Minibinder design against 2-amino-4-hydroxy-6-hydroxymethyldihydropteridine pyrophosphokinase

The target was 2-amino-4-hydroxy-6-hydroxymethyldihydropteridine pyrophosphokinase from Desulfobacterales.

Target sequence: MNPSGGKHIVYIATGSNIGDGLANCRDGIAALGRRESVEVGQCSHFYRSAPVGYADQPWFINAVFRIRTDMSPRLLLKTLKAVESDAGRDLSGIRFGPRVLDFDIIFFNDEIIDTDDLIVPHPRMHQREFVLRPLCDLSPDFIHPVLKKSIRELLEVSVSREHPCVRIPDTQSMVISCV

Starting binder sequence: GPEEITRRGEEALEALRDTKEPRLRMLPRYLRQYLGSAAYYRARAEVSGDAARDMELYYSKIATATELIRIIRRVQ

Structure prediction before any mutation:
């Protein structure tokens, strides 16, 4: 019997562009990992990326991490939103404004979910270097269940000058703070 | 050309309009995104100080949309 039988493998993108973005993301992942039903696995390198849509805000810190959980997709989404809220999401913000902590479900197993409140795979991940590059740190050969392309292939097509994405040197950023 | 890809895209979207298959419902969503992005960069190139970069992005989105159209036709 697989010891992780019945548990889902979920990839979650995280980002922050207010305050200490690395600390915000690390603290958010740690807070999520304190939940009994969530086992945090590997975290990607961290990246700096240009903001989408609102050009005069700070660059984002971005990463992707993998968890194991027996939560349903909807319960996980609710849990992620609770962690975001506890982190002090900027409630005065304009659309696309600065965010203390953001989580997005990227993949939930190889499932395709299309409901009013949740779309998985994330509907824009395949066009976003700041999601694809961290995903490649974890699982470059994972096959996108809709596009039937590996993450590596999707990154190659999406690598452009549209949204520059720069890896942060990670001697301390990946291992210690995520788990 | 660009107008032919747009036309082929519209035909592919119509072919999948009523599907209930989850993957086939997602493909039109992605195709609309790529075609919309292509139109955006094409329009921006006309007024941009860096038209070459915008056209490069346009061609990238068109190539992806073309591949998506091919995938949609194959699953029909």
């Amino acid at each position: 019997m697989n010891p992780s039988g019945g548990k889902h493998i979920v990839y979650i993108a995280t980002g922050s562009n207010i305050g200490d973005g690395l600390a915000n993301c690390r603290d958010g992942i740690a807070a999520l990992g304190r939940r009994e039903s969530v086992e945090v696995g590997q975290c990607s390198h961290f990246y700096r990326s240009a903001p989408v849509g609102y050009a005069d805000q700070p660059w984002f810190i971005n990463a992707v991490f993998r968890i194991r959980t027996d939560m349903s997709p909807r319960l996980l989404l609710k849990t992620l939103k609770a962690v975001e809220s506890d982190a002090g999401r900027d409630l005065s913000g304009i659309r696309f404004g600065p965010r203390v902590l953001d989580f997005d479900i990227i993949f939930f197993n190889d499932e395709i979910i299309d409901t009013d409140d949740l779309i998985v795979p994330h509907p824009r991940m395949h066009q976003r270097e700041f999601v694809l590059r961290p995903l490649c740190d974890l699982s470059p050969d994972f096959i996108h269940p809709v596009l039937k392309k590996s993450i590596r292939e999707l990154l190659e097509v999406s690598v452009s000058r549209e949204h520059p994405c720069v890896r942060i040197p990670d001697t301390q950023s990946m291992v210690i703070s995520c788990v | 050309g660009p107008e032919e890809i747009t036309r082929r895209g519209e035909e592919a979207l119509e072919a999948l309009r009523d599907t209930k298959e989850p993957r086939l419902r997602m493909l039109p969503r992605y195709l609309r995104q790529y075609l919309g992005s292509a139109a955006y960069y094409r329009a921006r190139a006309e007024v941009s100080g860096d038209a070459a970069r915008d056209m490069e992005l346009y061609y990238s989105k068109i190539a992806t949309a073309t591949e998506l159209i091919r995938i949609i036709r194959r699953v029909q």

All structures and outcomes below are computed predictions that have not been checked by experiment.

Trial 1 made R25H/R53K/E67S in the starting design, the first template, and the predicted effect was strongly negative. Binder R25 and E67 had formed salt bridges with target D114 and K149, respectively, while binder R53 lay against the like-charged target R161. The variant could not be placed reliably on the target, perhaps because histidine and serine are poor substitutes in those charge pairs.

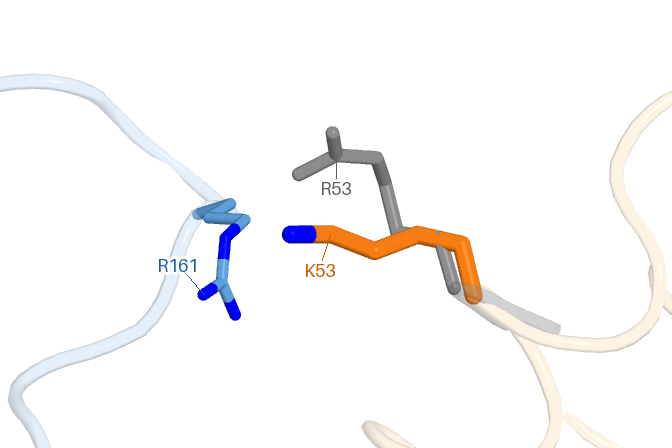
R53K near target R161, overlaid on the template's pose, with the old side chain gray, the new one orange and target residues blue. These views use one predicted model apiece and draw its polar contacts as dashes; the description keeps to bonds found in a majority of the models.

In trial 2, R23Y had a neutral predicted effect and was not kept. On helix 2, the tyrosine still lay against target I112 and V146. It lacked the arginine's hydrogen bond to the V146 backbone, but also put no positive charge beside target K148, so loss and gain may have cancelled.

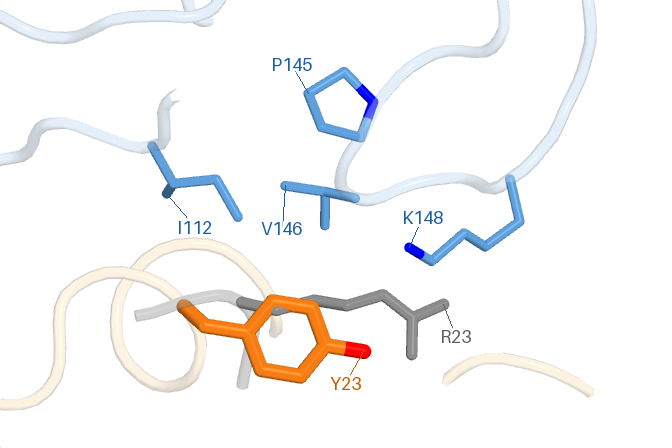
R23Y with target I112, V146 and K148.

Y30L/Q33Y/E67Q, in trial 3, had a large negative predicted effect. Binder Y30 on helix 2 had nestled among target P123, H126, H144, V146 and L147, and binder Q33 had hydrogen-bonded to target Q127 and the P123 backbone. No dependable binding mode emerged. Leucine may underfill the tyrosine's site, but the altered hydrogen bonding or the missing charge opposite target K149 could also be responsible.

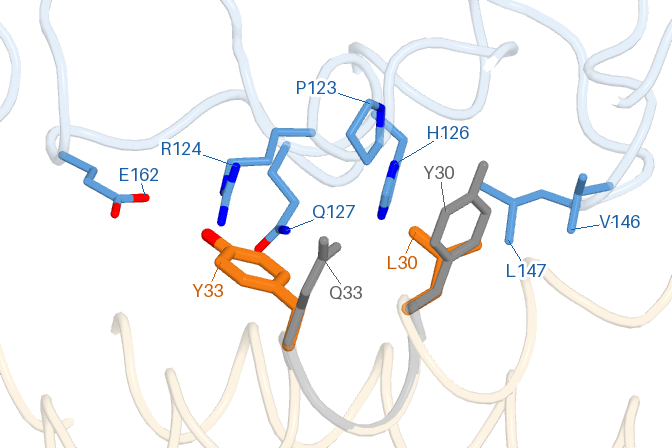
Y30L/Q33Y overlaid on the template's pose, with target P123, H126, Q127 and V146.

Trial 4 tested Y41K alone, with a strongly negative predicted effect. This helix 2 tyrosine had rested against target E162 and hydrogen-bonded to it, and without it the binder's placement was uncertain. Lysine could in principle pair with glutamate, so the ring may have mattered more than charge in this template.

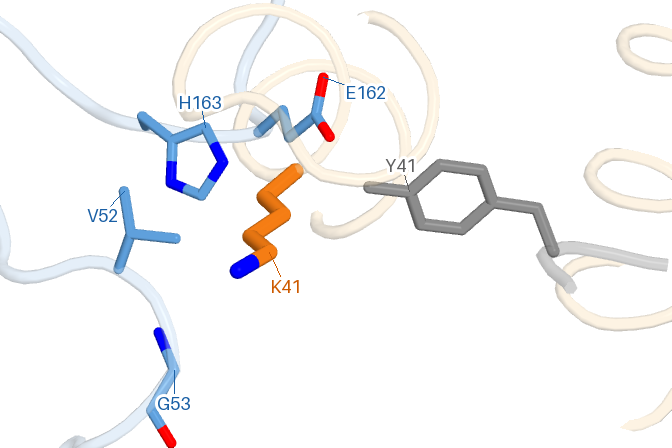
Y41K overlaid on the template's pose, with target V52, E162 and H163.

For K61Y/I71Q/V75A in trial 5, the predicted effect was positive, and the variant became the template. On helix 3, K61 had made a salt bridge with target E162 and a hydrogen bond with target Q127, whereas the tyrosine only brushed Q127, V157 and S158. Binder Q71 grazed target V146 to K148, and position 75 had no lasting contact. Binder Q33 and S37 gained hydrogen bonds to target H126 and Q127, respectively, but other contacts disappeared, leaving the improvement without a clear cause.

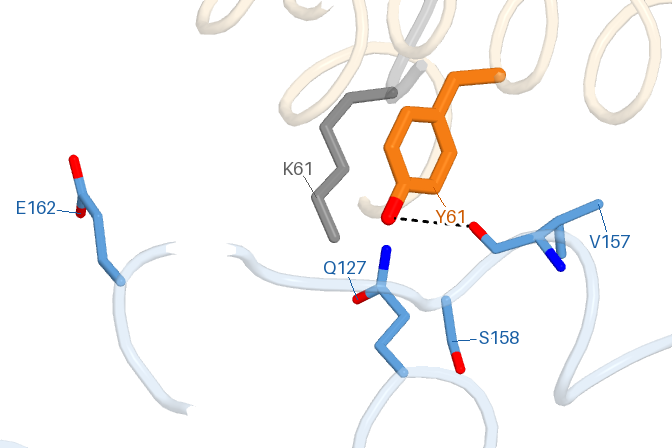
K61Y with target Q127, V157, S158 and E162.

Trial 6 introduced R29E/Q33H/D50L, and the predicted effect was sharply negative. Binder R29 had paired with target D114, binder Q33 had hydrogen-bonded to target H126 and the P123 backbone, and the binder's loop residue D50 had no stable contact. The variant's pose was unreliable, plausibly in part because an acid would now face D114.

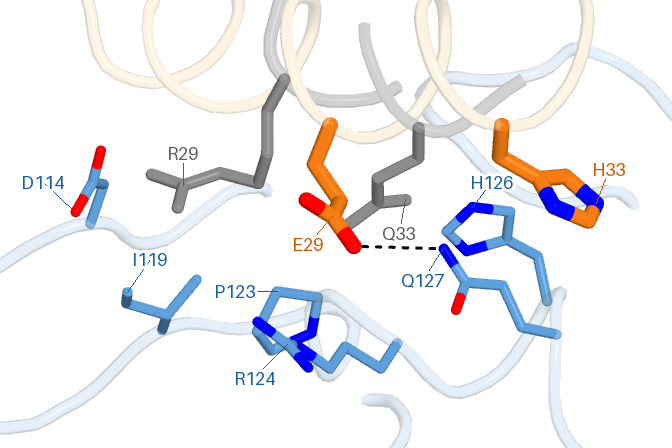
R29E/Q33H with target D114, P123 and H126.

The predicted effect of R23L/Y30R/Y61W in trial 7 was strongly negative. Binder R23 and Y30 had both leaned on target V146, while binder Y61 made only light contact. No convincing complex formed in the model. Leucine cannot supply R23's side-chain hydrogen bond, and arginine at position 30 would bring charge to a fairly nonpolar site, so either may have contributed.

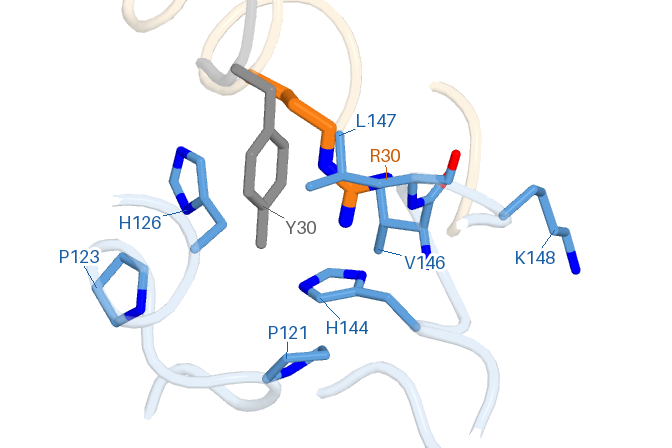
Y30R overlaid on the template's pose, with target P123, H126, H144, V146 and L147.

Trial 8, T64S, had a large positive predicted effect and supplied the next template. This helix 3 residue skimmed target V157 before and after, and as serine also skimmed V159. Binder R29, Q33 and Y41 settled against target I119, Q127 and E162, respectively, and binder R53 no longer held its charge near target R161, although binder R44 lost a salt bridge to E162. Removing a methyl group may have let the helices seat better, since the serine's own contacts explained little.

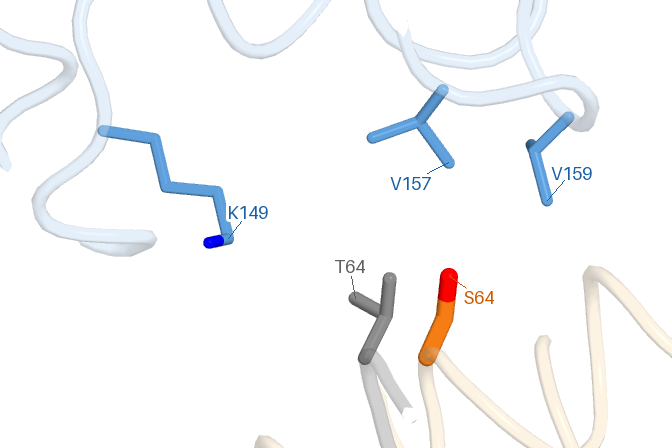
T64S with target K149, V157 and V159.

With R29N/Y30W/Q71E in trial 9, the predicted effect was heavily negative. The replacements removed the charge that paired with target D114, enlarged the ring beside target H144 and V146, and turned an amide bonded to the target L147 backbone into an acid. Any of these could have hurt, and the pose was too uncertain to tell.

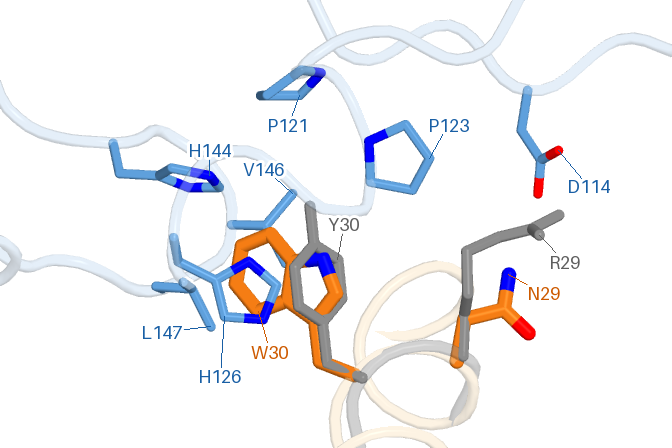
R29N/Y30W overlaid on the template's pose, with target D114, H126, H144 and V146.

Trial 10 combined E10L/P28L/E67D, with a positive predicted effect, and all three entered the template. On helix 3, E67 had by then only grazed target K149, whereas the shorter aspartate formed a salt bridge. Binder positions 10 and 28, on helices 1 and 2, had no persistent target contact. Binder R25 also regained its salt bridge with target D114. Better charge pairing may have helped, as may removing a proline from a helix.

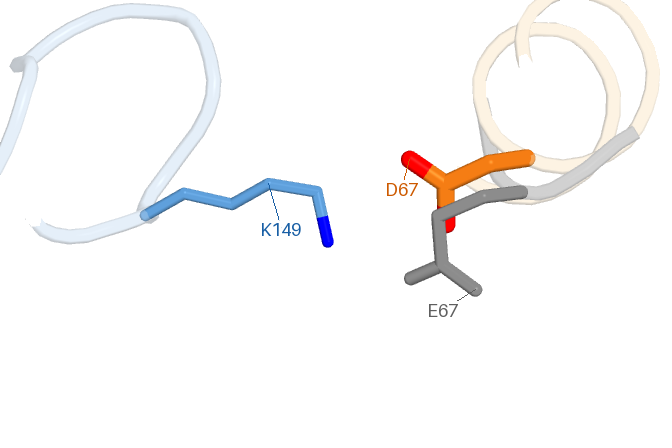
E67D with target K149.

L16M/Q71R/A75I had a negative predicted effect in trial 11. Binder positions 16 and 75 made no lasting target contact before or after. Arginine kept the glutamine's hydrogen bond to the target L147 backbone but came close to target K149, which suggested charge repulsion.

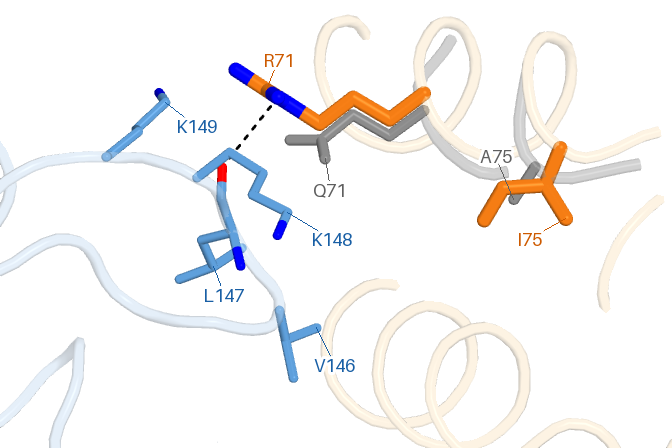
Q71R/A75I with target V146, L147, K148 and K149.

Trial 12 made R23Y/Q33Y/Q71L, for a negative predicted effect. Binder Y23 preserved the arginine's packing and its hydrogen bond to the target V146 backbone. Binder Y33 lay against target P123 and R124 without the glutamine's hydrogen bonds, and binder L71 touched target L147 without bonding to its backbone. Since R23Y had been neutral in an earlier template, the two lost amides were the likelier cause.

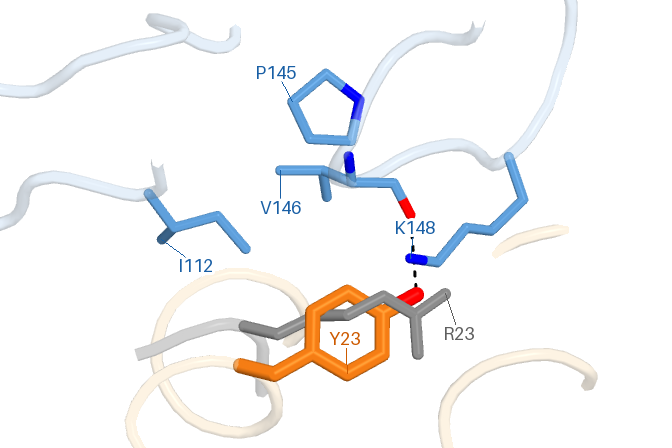
R23Y with target I112, P145, V146 and K148.

In trial 13, the predicted effect of P22V/L27W/S64D was strongly negative. Valine kept the proline's contact with target I112, tryptophan added a hydrogen bond to the target V146 backbone, and aspartate turned the serine's hydrogen bond with target R161 into a salt bridge. However, binder R23 lost its hold on target V146 and K148, possibly displaced by the bulky tryptophan one helical turn away.

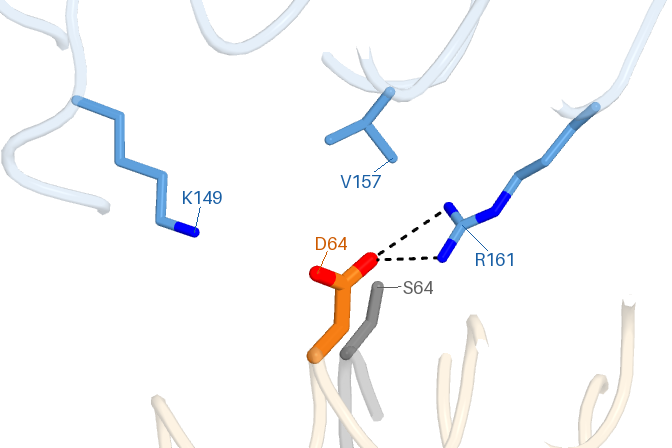
S64D with target K149, V157 and R161.

Trial 14, L27V/S64M/L68N, produced a large negative predicted effect. Valine scarcely reached target V146, which binder L27 had covered, and methionine met target V159 instead of hydrogen-bonding to R161. Binder position 68 stayed in faint contact with target L147. Binder R23 again came away from target V146 and K148, so a looser grip there may have contributed.

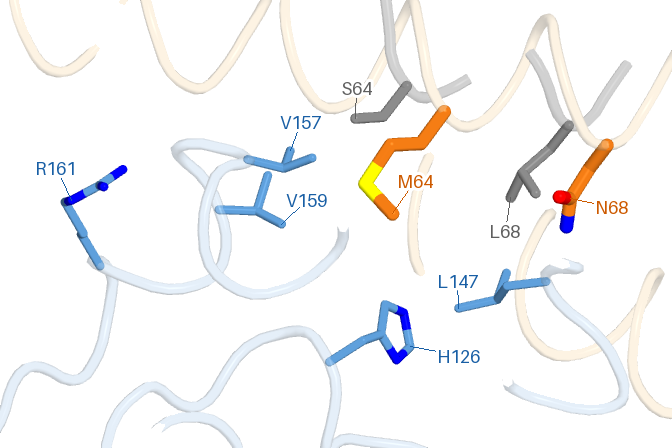
S64M/L68N with target L147, V159 and R161.

For R25E/M26V/Y40E in trial 15, the predicted effect was strongly negative. Binder position 25 lost its salt bridge with target D114, and position 40 had no steady contact either way. The binder took a different pose, with V26 against target P164, whereas M26 had covered target I119, P121 and V146. Charge reversal and a shorter nonpolar side chain probably disfavored the original site together.

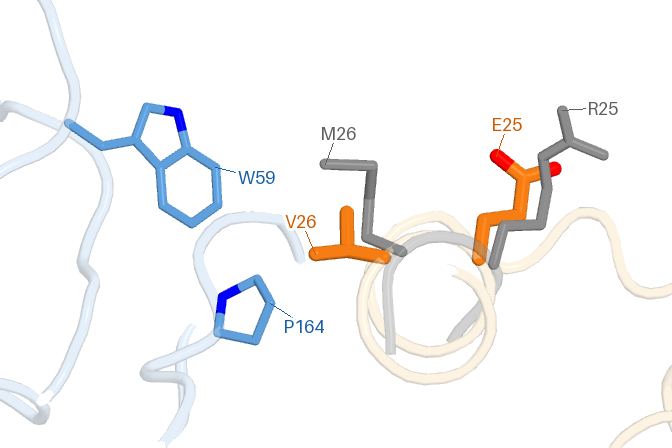
R25E/M26V with target W59 and P164, the template overlaid on the variant's pose.

The best design was the template from trial 10, carrying E10L/P28L/K61Y/T64S/E67D/I71Q/V75A. Relative to the start, the predicted effect was strongly positive, and the interface was modelled with confidence.

Final binder sequence: GPEEITRRGLEALEALRDTKEPRLRMLLRYLRQYLGSAAYYRARAEVSGDAARDMELYYSYIASATDLIRQIRRAQ

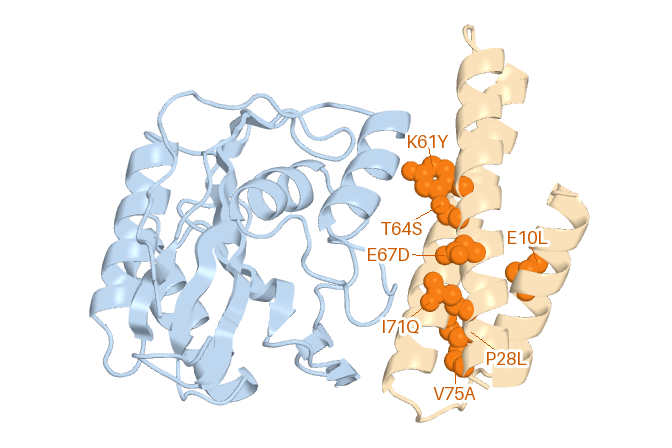
The final complex, with the target pale blue, the binder pale orange and side chains that differ from the start as orange spheres.

Overall, the predictions favored a binder whose helix 2 covered the target's nonpolar patch around V146 with M26, L27 and Y30, while R23 hydrogen-bonded to the V146 backbone. Beside these, they favored arginines at binder positions 25 and 29 for target D114, and glutamine at 33 for hydrogen bonds to target H126, Q127 and the P123 backbone. On helix 3, they favored a small serine at 64, which joined binder R53, L57, S60 and Y61 around target R161, an aspartate at 67 for target K149, and a neutral amide at 71 for the target L147 backbone.

The predictions disfavored acids facing target D114, positive charge near target K149, replacing binder Y30 or Q33, resizing binder L27, and side chains larger than serine at 64. Most of these lessons came from combined replacements and remain inferences. Y41K was unfavorable alone in the starting design, although Y41 was not among the final design's main contacts.